Student: The target is a thiol:disulfide interchange protein from Endozoicomonas, possibly just one domain of it.

Its sequence: MPLSVMAASFSQGTHYNVLPDFKKSETPEVREAFSVYCPACYQWDQGVVGDLQKRLELKDIPFNQSHVAFMGNYADKISQALAITKGTEKYTPVKKAIFKALQEDRIGDWKKDEDFFKVLAEAGLSKREWTFGVNDPVVRKRMKRWSQLESSVRSVPSFIVNNKYIINLSSIKSFDEFYSLIDYLLEK

The starting minibinder: MKLIELIFLIYQYNDASPEEQPKIYKKILIKAKKKGISPEELKDYMKWYQEQGREFGEFFRRRR

Modelled complex:
């Protein structure tokens, strides 16, 4: 059986859906919507996200992430920290430190701002950088973009291709199929 | 982490009817054993995942 038959069998409503409020991007891109409070998101972060990013970089296709602030006392502050560090070398260490606290150390949630900001500082985002970043117009625009996606996402993690197609992960049987679907959607 | 190798079966389990879930859980156990994941480690992860996933599922259902 030719491989093209499997690729041609991807269908809207089964393997992916269309985000009606979003305009298809002019150039290929992939975005993950995730929450640090989500155990599945942590598993994807540890095992898949790096490989996906590397695969897309080899094709000169941008991979982005948007944090969704659905649950957790610190969800908004976490989105803020991640938006401040996005596009810098501090993003990954900050993201991983927060994931570790919630998913490996299983702290439940922070109770005091001081404890949360200590995690950020140890990961490389100082309180001074936080204060400066909160008022940065580029960061505010990023936060607004993430909030708009958050309103359209119905599960995490979610993978959005070309700003228009959201993958139904429960329809996917293997990582090979996941990557094939991404490639298929990137060409649409 | 070894648990990511089970992720698509876990998604199938979560999406399945109560009648089908035991069959899928058996597949998860078999694959977990093959990948060197202990029954205790699997049970701990499934419990943790279900508790957090239920809260997200309820939140998303309310937004429909």
């Amino acid at each position: 059986m030719p491989l093209s038959v499997m690729a041609a069998s991807f269908s809207q409503g089964t393997h992916y859906n269309v985000l009606p409020d979003f305009k298809k991007s002019e150039t290929p891109e992939v975005r993950e919507a995730f929450s640090v409070y989500c155990p599945a998101c942590y598993q994807w972060d540890q095992g898949v996200v790096g490989d996906l990013q590397k695969r897309l970089e080899l094709k000169d296709i941008p991979f982005n992430q948007s944090h969704v602030a659905f649950m957790g006392n610190y969800a908004d502050k976490i989105s803020q920290a991640l938006a401040i560090t996005k596009g810098t070398e501090k993003y990954t260490p900050v993201k991983k430190a927060i994931f570790k606290a919630l998913q490996e150390d299983r702290i439940g949630d922070w109770k005091k701002d001081e404890d949360f900001f200590k995690v950020l500082a140890e990961a490389g985002l100082s309180k001074r950088e936080w204060t400066f970043g909160v008022n940065d117009p580029v960061v505010r625009k990023r936060m607004k973009r993430w909030s708009q996606l958050e309103s359209s996402v119905r599960s995490v993690p979610s993978f959005i291709v070309n700003n228009k197609y959201i993958i139904n992960l429960s329809s996917i049987k293997s990582f090979d199929e996941f990557y094939s679907l991404i490639d298929y959607l990137l060409e649409k | 982490m070894k648990l990511i190798e089970l992720i698509f079966l876990i998604y199938q389990y979560n999406d399945a009817s109560p009648e089908e879930q035991p069959k899928i859980y058996k597949k998860i156990l078999i694959k977990a054993k093959k990948k060197g994941i202990s029954p205790e480690e699997l049970k701990d992860y499934m419990k943790w995942y279900q508790e957090q996933g239920r809260e997200f599922g309820e939140f998303f259902r309310r937004r429909r």

Where do they meet?

Tutor: Binder helix 1 lies against target Gln43, Trp44 and the stretch from Leu169 to Phe175. Binder helix 3 covers target Pro39, Arg106 and the loop carrying Phe70 and Met71. All structures and outcomes here are computed predictions, so experiments might show something different.

Student: With that binder as the working design, is a candidate swapping Phe8 to Ser stronger or weaker?

Tutor: Weaker, by prediction. Phe8, in helix 1, nestles against target Trp44 and Ile172 through Phe175. Small, polar serine probably leaves that largely hydrophobic patch unfilled, and the candidate finds no reliable pose.

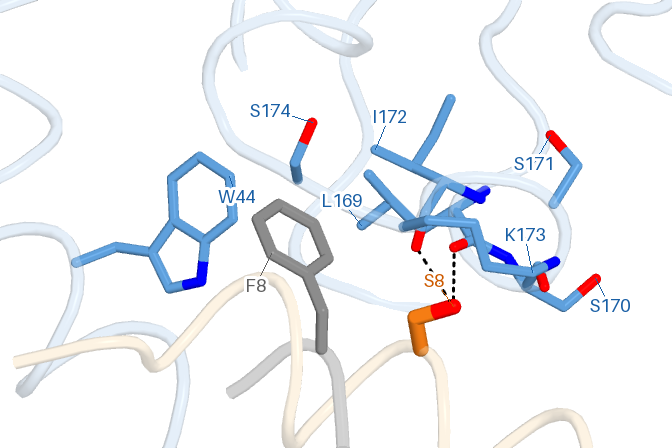
Phe8 to Ser near target Trp44 and Ile172, with the old side chain gray, the new one orange and target residues blue. These views use one predicted model apiece and draw its polar contacts as dashes; a bond that most other predictions lack is treated as absent in the text.

Student: How would you classify the effect of Trp48 to Glu, Phe56 to Tyr and Arg62 to His?

Tutor: Predicted binding is essentially unchanged, so the working design stays. In helix 3, Glu48 trades contacts with target Pro39 and Gln103 for a salt bridge to target Arg106, which binder Asp44 loses as the pose shifts. Tyr56 keeps target Phe70 but leaves Tyr37 and Met71. Position 62 has no steady partner either way.

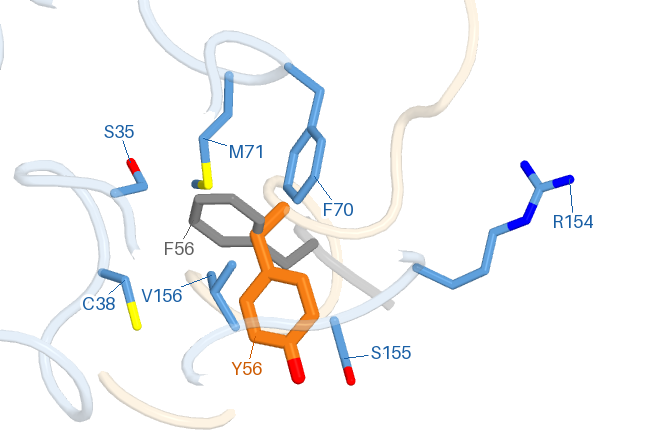
Phe56 to Tyr near target Phe70, Met71 and Val156.

Student: Would you expect Ile7 to Glu, Asp15 to Leu and Gln52 to Ser to destabilise the complex?

Tutor: Yes, it is likely destabilised, with no dependable pose. Ile7 rests on target Trp44 and Phe175, Asp15 grazes target Ser170, and Gln52 meets target Pro39. Burying a charge against those aromatic rings may be costly, though the swaps aren't separated.

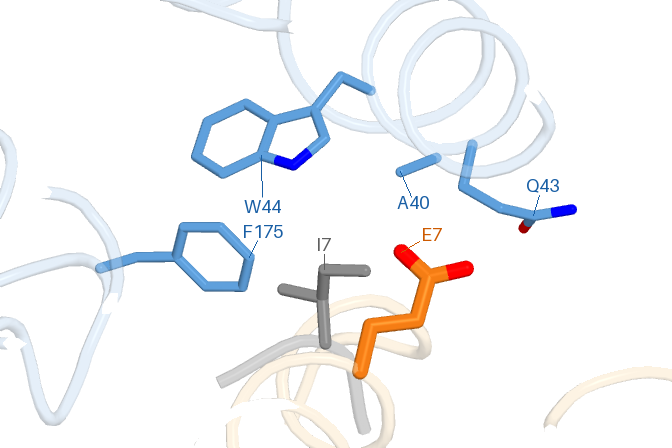
Ile7 to Glu, overlaid on the earlier pose, near target Trp44 and Phe175.

Student: Do Met1 to Gly, Tyr45 to Met and Phe59 to Asp improve binding, or are they a liability?

Tutor: They're a predicted liability. Met1 only brushes the target, while Tyr45 leans on target Gln43 and Phe59 on target Phe70. Losing both rings plausibly weakens helix 3's packing, but the new placement is uncertain.

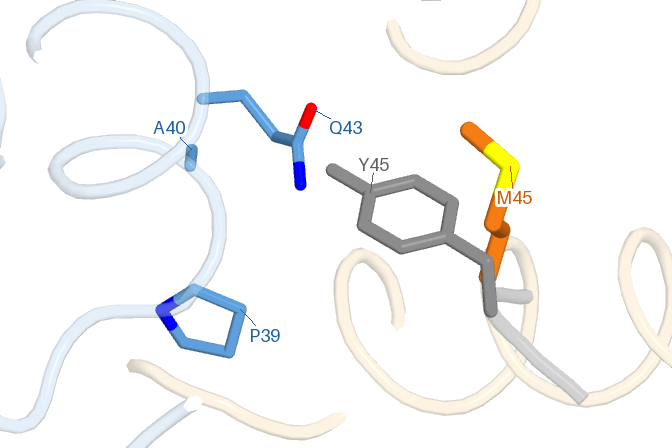
Tyr45 to Met, overlaid on the earlier pose, near target Pro39 and Gln43.

Student: Consider Asp44 to Trp, Trp48 to Glu and Phe59 to Ile. Do they raise, lower or preserve binding?

Tutor: They lower modelled binding, and no clear pose emerges. They remove Asp44's salt bridge to target Arg106, Trp48's ring on target Pro39 and Phe59's ring on target Phe70. Any of those losses could matter.

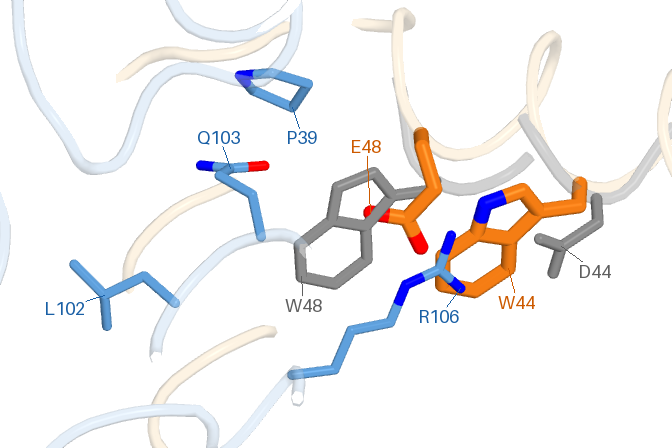
Trp48 to Glu and Asp44 to Trp, overlaid on the earlier pose, near target Gln103 and Arg106.

Student: Briefly, how do Phe8 to Trp, Asp15 to Thr and Tyr49 to Ile change binding?

Tutor: They erode predicted binding and leave the pose unresolved. Tryptophan may be too bulky for Phe8's place beside target Trp44, although changing Tyr49 on target Ala40, or Asp15 near target Ser170, could contribute.

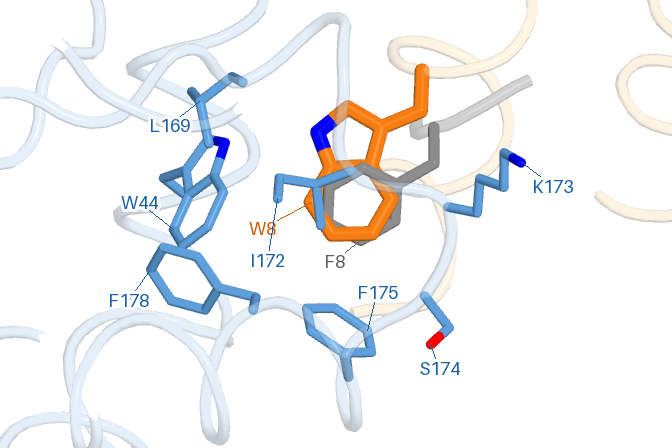
Phe8 to Trp near target Trp44, Ile172 and Phe175.

Student: Is a candidate with Tyr45 to Phe, Glu55 to Lys and Phe56 to Tyr stronger or weaker?

Tutor: Far stronger, by prediction, and it becomes the working design. Phe45, lacking the hydroxyl, keeps target Gln43 and adds the nonpolar Pro39. Lys55 gives up the contact with target Met71, and Tyr56 settles against target Tyr37, Met71 and Gly72. Elsewhere, binder Tyr11, Tyr49 and Phe59 gain target Ala40, Pro39 and Met71, respectively. Better overall seating may explain it, but no single swap can take the credit.

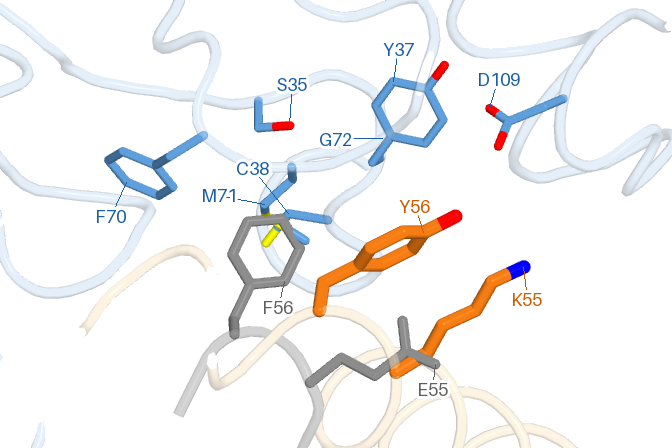
Phe56 to Tyr and Glu55 to Lys near target Tyr37, Met71 and Gly72.

Student: Is binding increased, decreased or unchanged by Phe8 to Val, Asp15 to Met and Phe59 to Trp?

Tutor: Greatly decreased in the prediction, with no trustworthy pose. Valine probably underfills Phe8's place, and methionine can't reproduce the hydrogen bond Asp15 now makes to target Ser170. Position 59 also gains bulk where it meets target Phe70 and Met71.

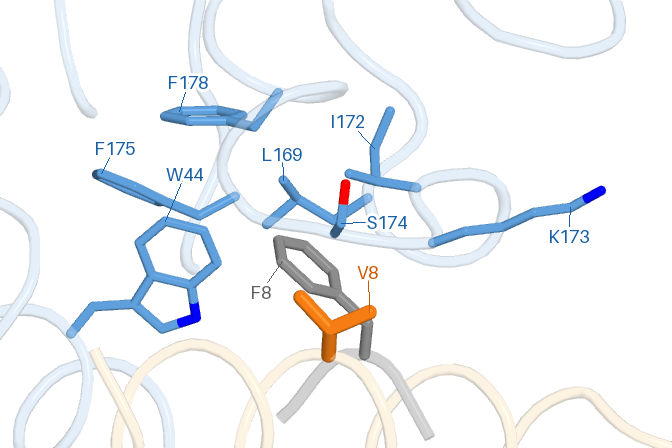
Phe8 to Val near target Trp44 and Phe175.

Student: Would Asp15 to Leu alone destabilise the complex?

Tutor: Yes, severe destabilisation is expected. Leucine's side chain cannot hydrogen-bond to target Ser170, and the candidate has no settled placement. This isolated swap suggests that the polar contact helps anchor helix 1.

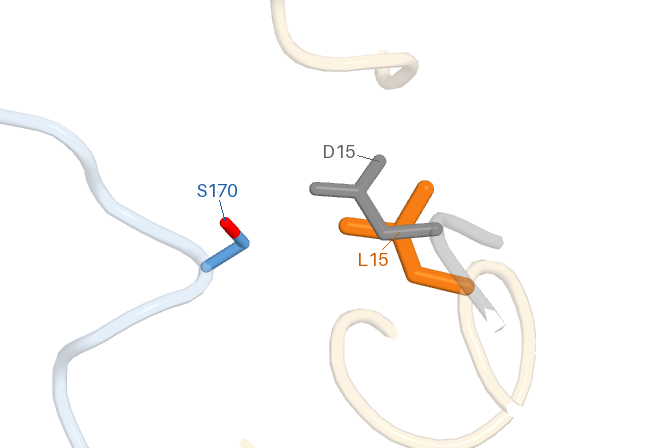
Asp15 to Leu beside target Ser170.

Student: Is Tyr11 to Trp an improvement or a liability?

Tutor: A major predicted liability. Tyr11, in helix 1, fits among target Ala40, Leu169 and Ser170 and hydrogen-bonds to target Trp44. Tryptophan is larger and lacks the hydroxyl, so it probably spoils both fit and bonding, though there is no firm pose to inspect.

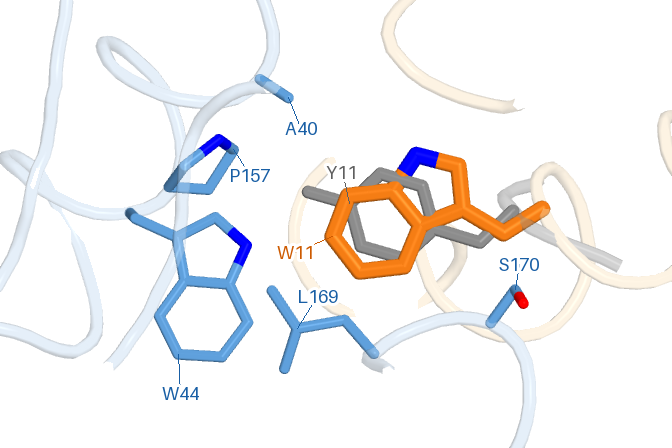
Tyr11 to Trp near target Ala40, Trp44 and Leu169.

Student: Consider Phe8 to Trp, Tyr56 to Leu and Arg63 to Trp. Does binding rise, fall or hold?

Tutor: Computed binding falls sharply, and the pose is uncertain. Trp8 may crowd the patch around target Trp44, while Leu56 removes a ring from beside target Tyr37 and Met71. Arg63 has no steady contact to lose in this working design.

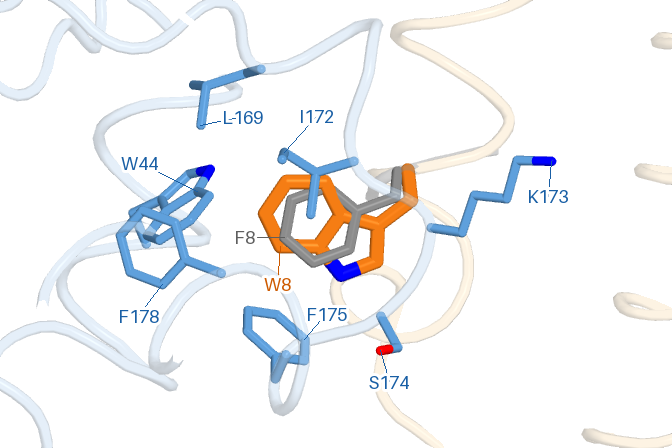
Phe8 to Trp near target Trp44, Phe175 and Phe178.

Student: What do Phe8 to Glu, Tyr11 to Gln and Phe45 to Trp do to binding?

Tutor: They erode it badly in the model, with no convincing pose. Two rings around target Trp44 give way to charged or polar groups, which probably suit that surface poorly. Position 45 also grows beside target Pro39 and Gln43.

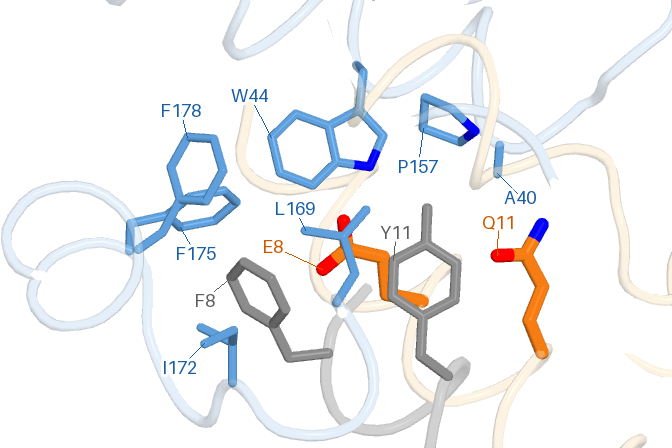
Phe8 to Glu and Tyr11 to Gln, overlaid on the earlier pose, near target Trp44 and Leu169.

Student: Do Asp44 to Glu, Trp48 to Arg and Phe60 to Tyr make a stronger or weaker binder?

Tutor: Neither; it's predicted to be about on par, so the working design stays. Glu44 retains the salt bridge to target Arg106. Arg48 keeps Trp48's partners but puts positive charge near that same arginine. The pose shifts, and Tyr60 hydrogen-bonds to target Arg154. Gains and costs may cancel.

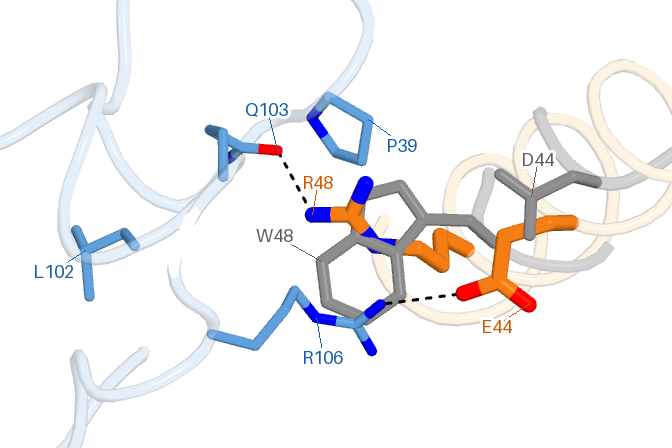
Trp48 to Arg and Asp44 to Glu near target Pro39, Gln103 and Arg106.

Student: How would you classify binding after Leu3 to His, Ile4 to Tyr and Tyr11 to Trp?

Tutor: Greatly decreased, as modelled. His3 still meets target Gln43, and Tyr4 gains a backbone hydrogen bond there but loses target Trp44 and Val48. Trp11 touches target Trp44 without the former hydrogen bond, and binder Asp15 loses its bond to target Ser170. Helix 1 seems less well seated.

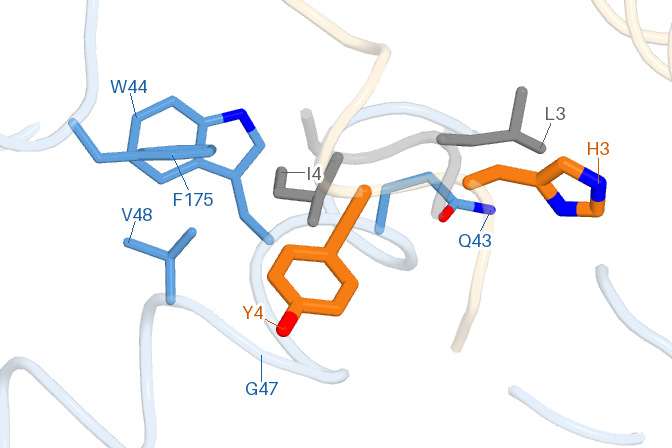
Ile4 to Tyr and Leu3 to His near target Gln43, Trp44 and Val48.

Student: Would you expect Phe8 to His, Phe59 to Trp and Phe60 to Ile to destabilise the complex?

Tutor: Yes, it is likely much less stable, with no reliable placement. Histidine may be too polar for Phe8's place against target Trp44 and Phe175. The other swaps alter Phe59's packing on target Phe70 and Phe60's glancing contact there, so the cause isn't isolated.

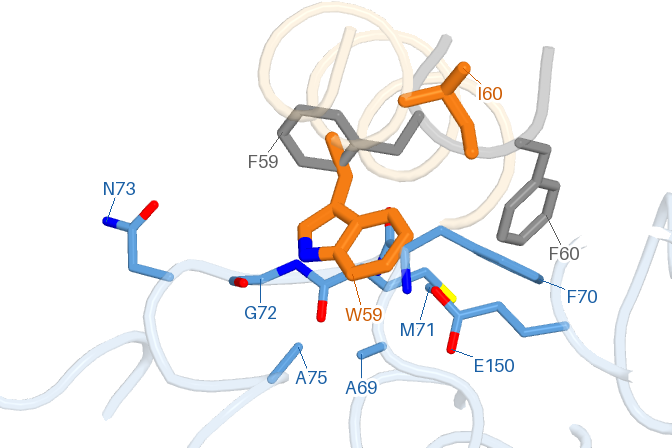
Phe59 to Trp and Phe60 to Ile, overlaid on the earlier pose, near target Phe70 and Met71.

Student: Does Phe60 to Lys alone help binding or hurt it?

Tutor: It hurts predicted binding. Phe60 only skims target Phe70 and Arg154 through Val156, and Lys60 has no lasting partner. The pose shifts: despite some new contacts, binder Asp44 loses its salt bridge and Trp48 its hydrogen bond. The cost may be indirect.

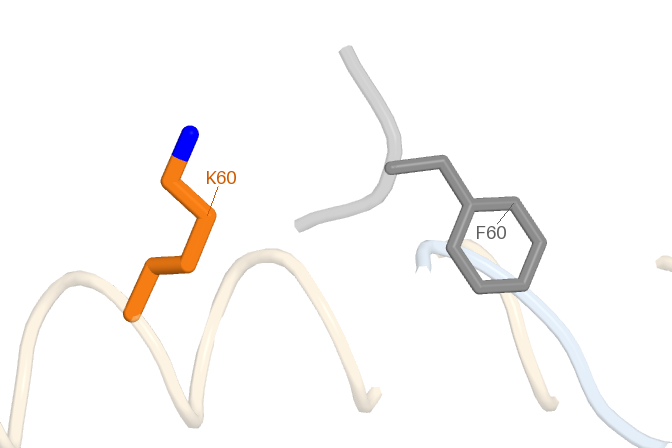
Phe60 to Lys, with the old binder overlaid on the new pose and no target residue close enough to draw.

Student: Consider Leu3 to Phe. Does it raise, lower or preserve binding?

Tutor: It raises predicted binding and joins the working design. In the loop before helix 1, Phe3 still rests on target Gln43, and both it and binder Ile4 gain backbone hydrogen bonds to that residue. The ring may position the backbone more favorably, outweighing the contacts binder Phe45 and Tyr49 lose with target Pro39.

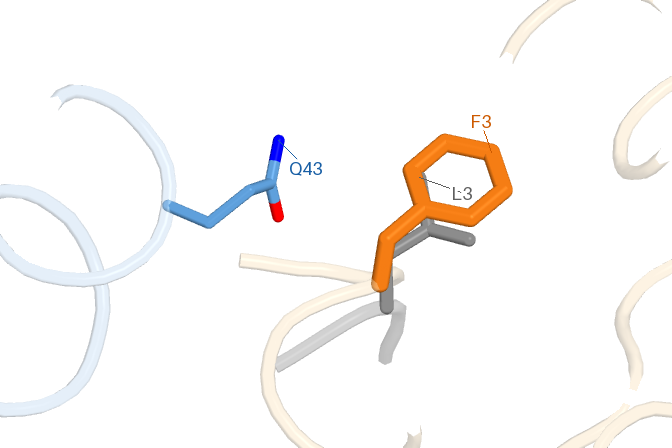
Leu3 to Phe beside target Gln43.

Student: How do Trp48 to Glu, Arg62 to His and Arg63 to Phe change binding?

Tutor: They erode modelled binding heavily. Glu48 forms a salt bridge to target Arg106, but binder Asp44 loses its own, and the hydrogen bond to target Gln103 disappears. Phe63 drops the contact Arg63 now has with target Phe70, while position 62 stays unengaged. The same swaps at 48 and 62 appear in an earlier neutral candidate, so position 63 or the changed context may matter.

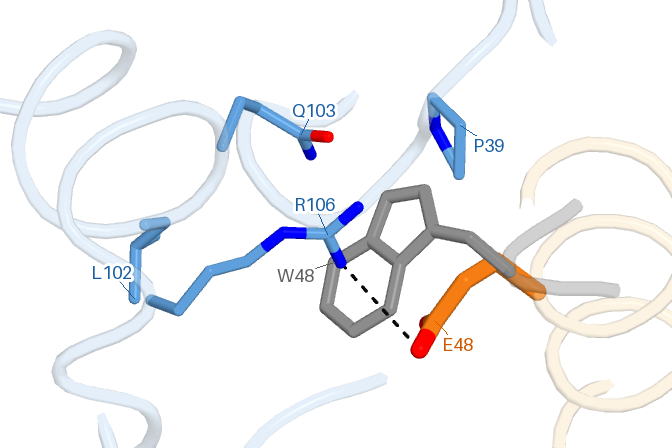
Trp48 to Glu near target Pro39, Gln103 and Arg106.

Student: Which design is best overall?

Tutor: The one carrying Leu3 to Phe, Tyr45 to Phe, Glu55 to Lys and Phe56 to Tyr. It is predicted to bind far better than the start, with a confidently modelled interface.

Its sequence: MKFIELIFLIYQYNDASPEEQPKIYKKILIKAKKKGISPEELKDFMKWYQEQGRKYGEFFRRRR

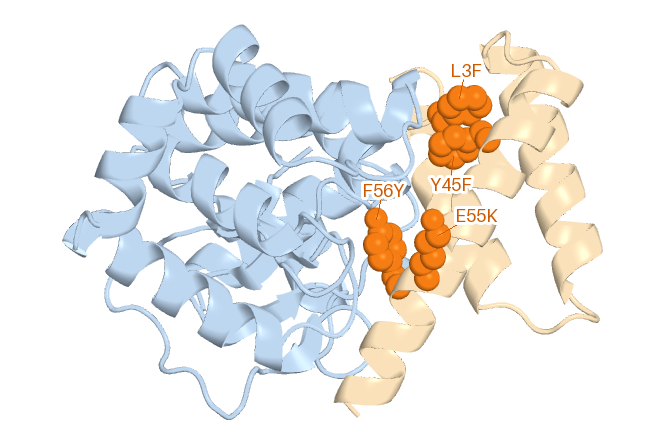
The final complex, with the target pale blue, the binder pale orange and side chains that differ from the start as orange spheres.

Student: So what does this target want from a binder?

Tutor: The predictions favor a closely fitted helix 1: hydrophobic Ile4, Ile7 and Phe8 around target Trp44, Tyr11 hydrogen-bonding to that tryptophan, and Asp15 reaching target Ser170. Just before the helix, they prefer Phe3 against target Gln43.

On helix 3, they favor Phe45, Lys55 and Tyr56 as a set, with aromatic residues at 59 and 60 near target Phe70. An acid at 44 pairs with target Arg106, while Trp48 spans target Pro39 and Gln103, though both positions tolerate some change in combination.

They argue against Ser8, Trp11, Leu15 and Lys60 in the binder, each unfavorable alone. Every candidate replacing Phe8 fares worse, mostly alongside other swaps, so the predictions favor keeping that ring over anything smaller, bulkier or more polar.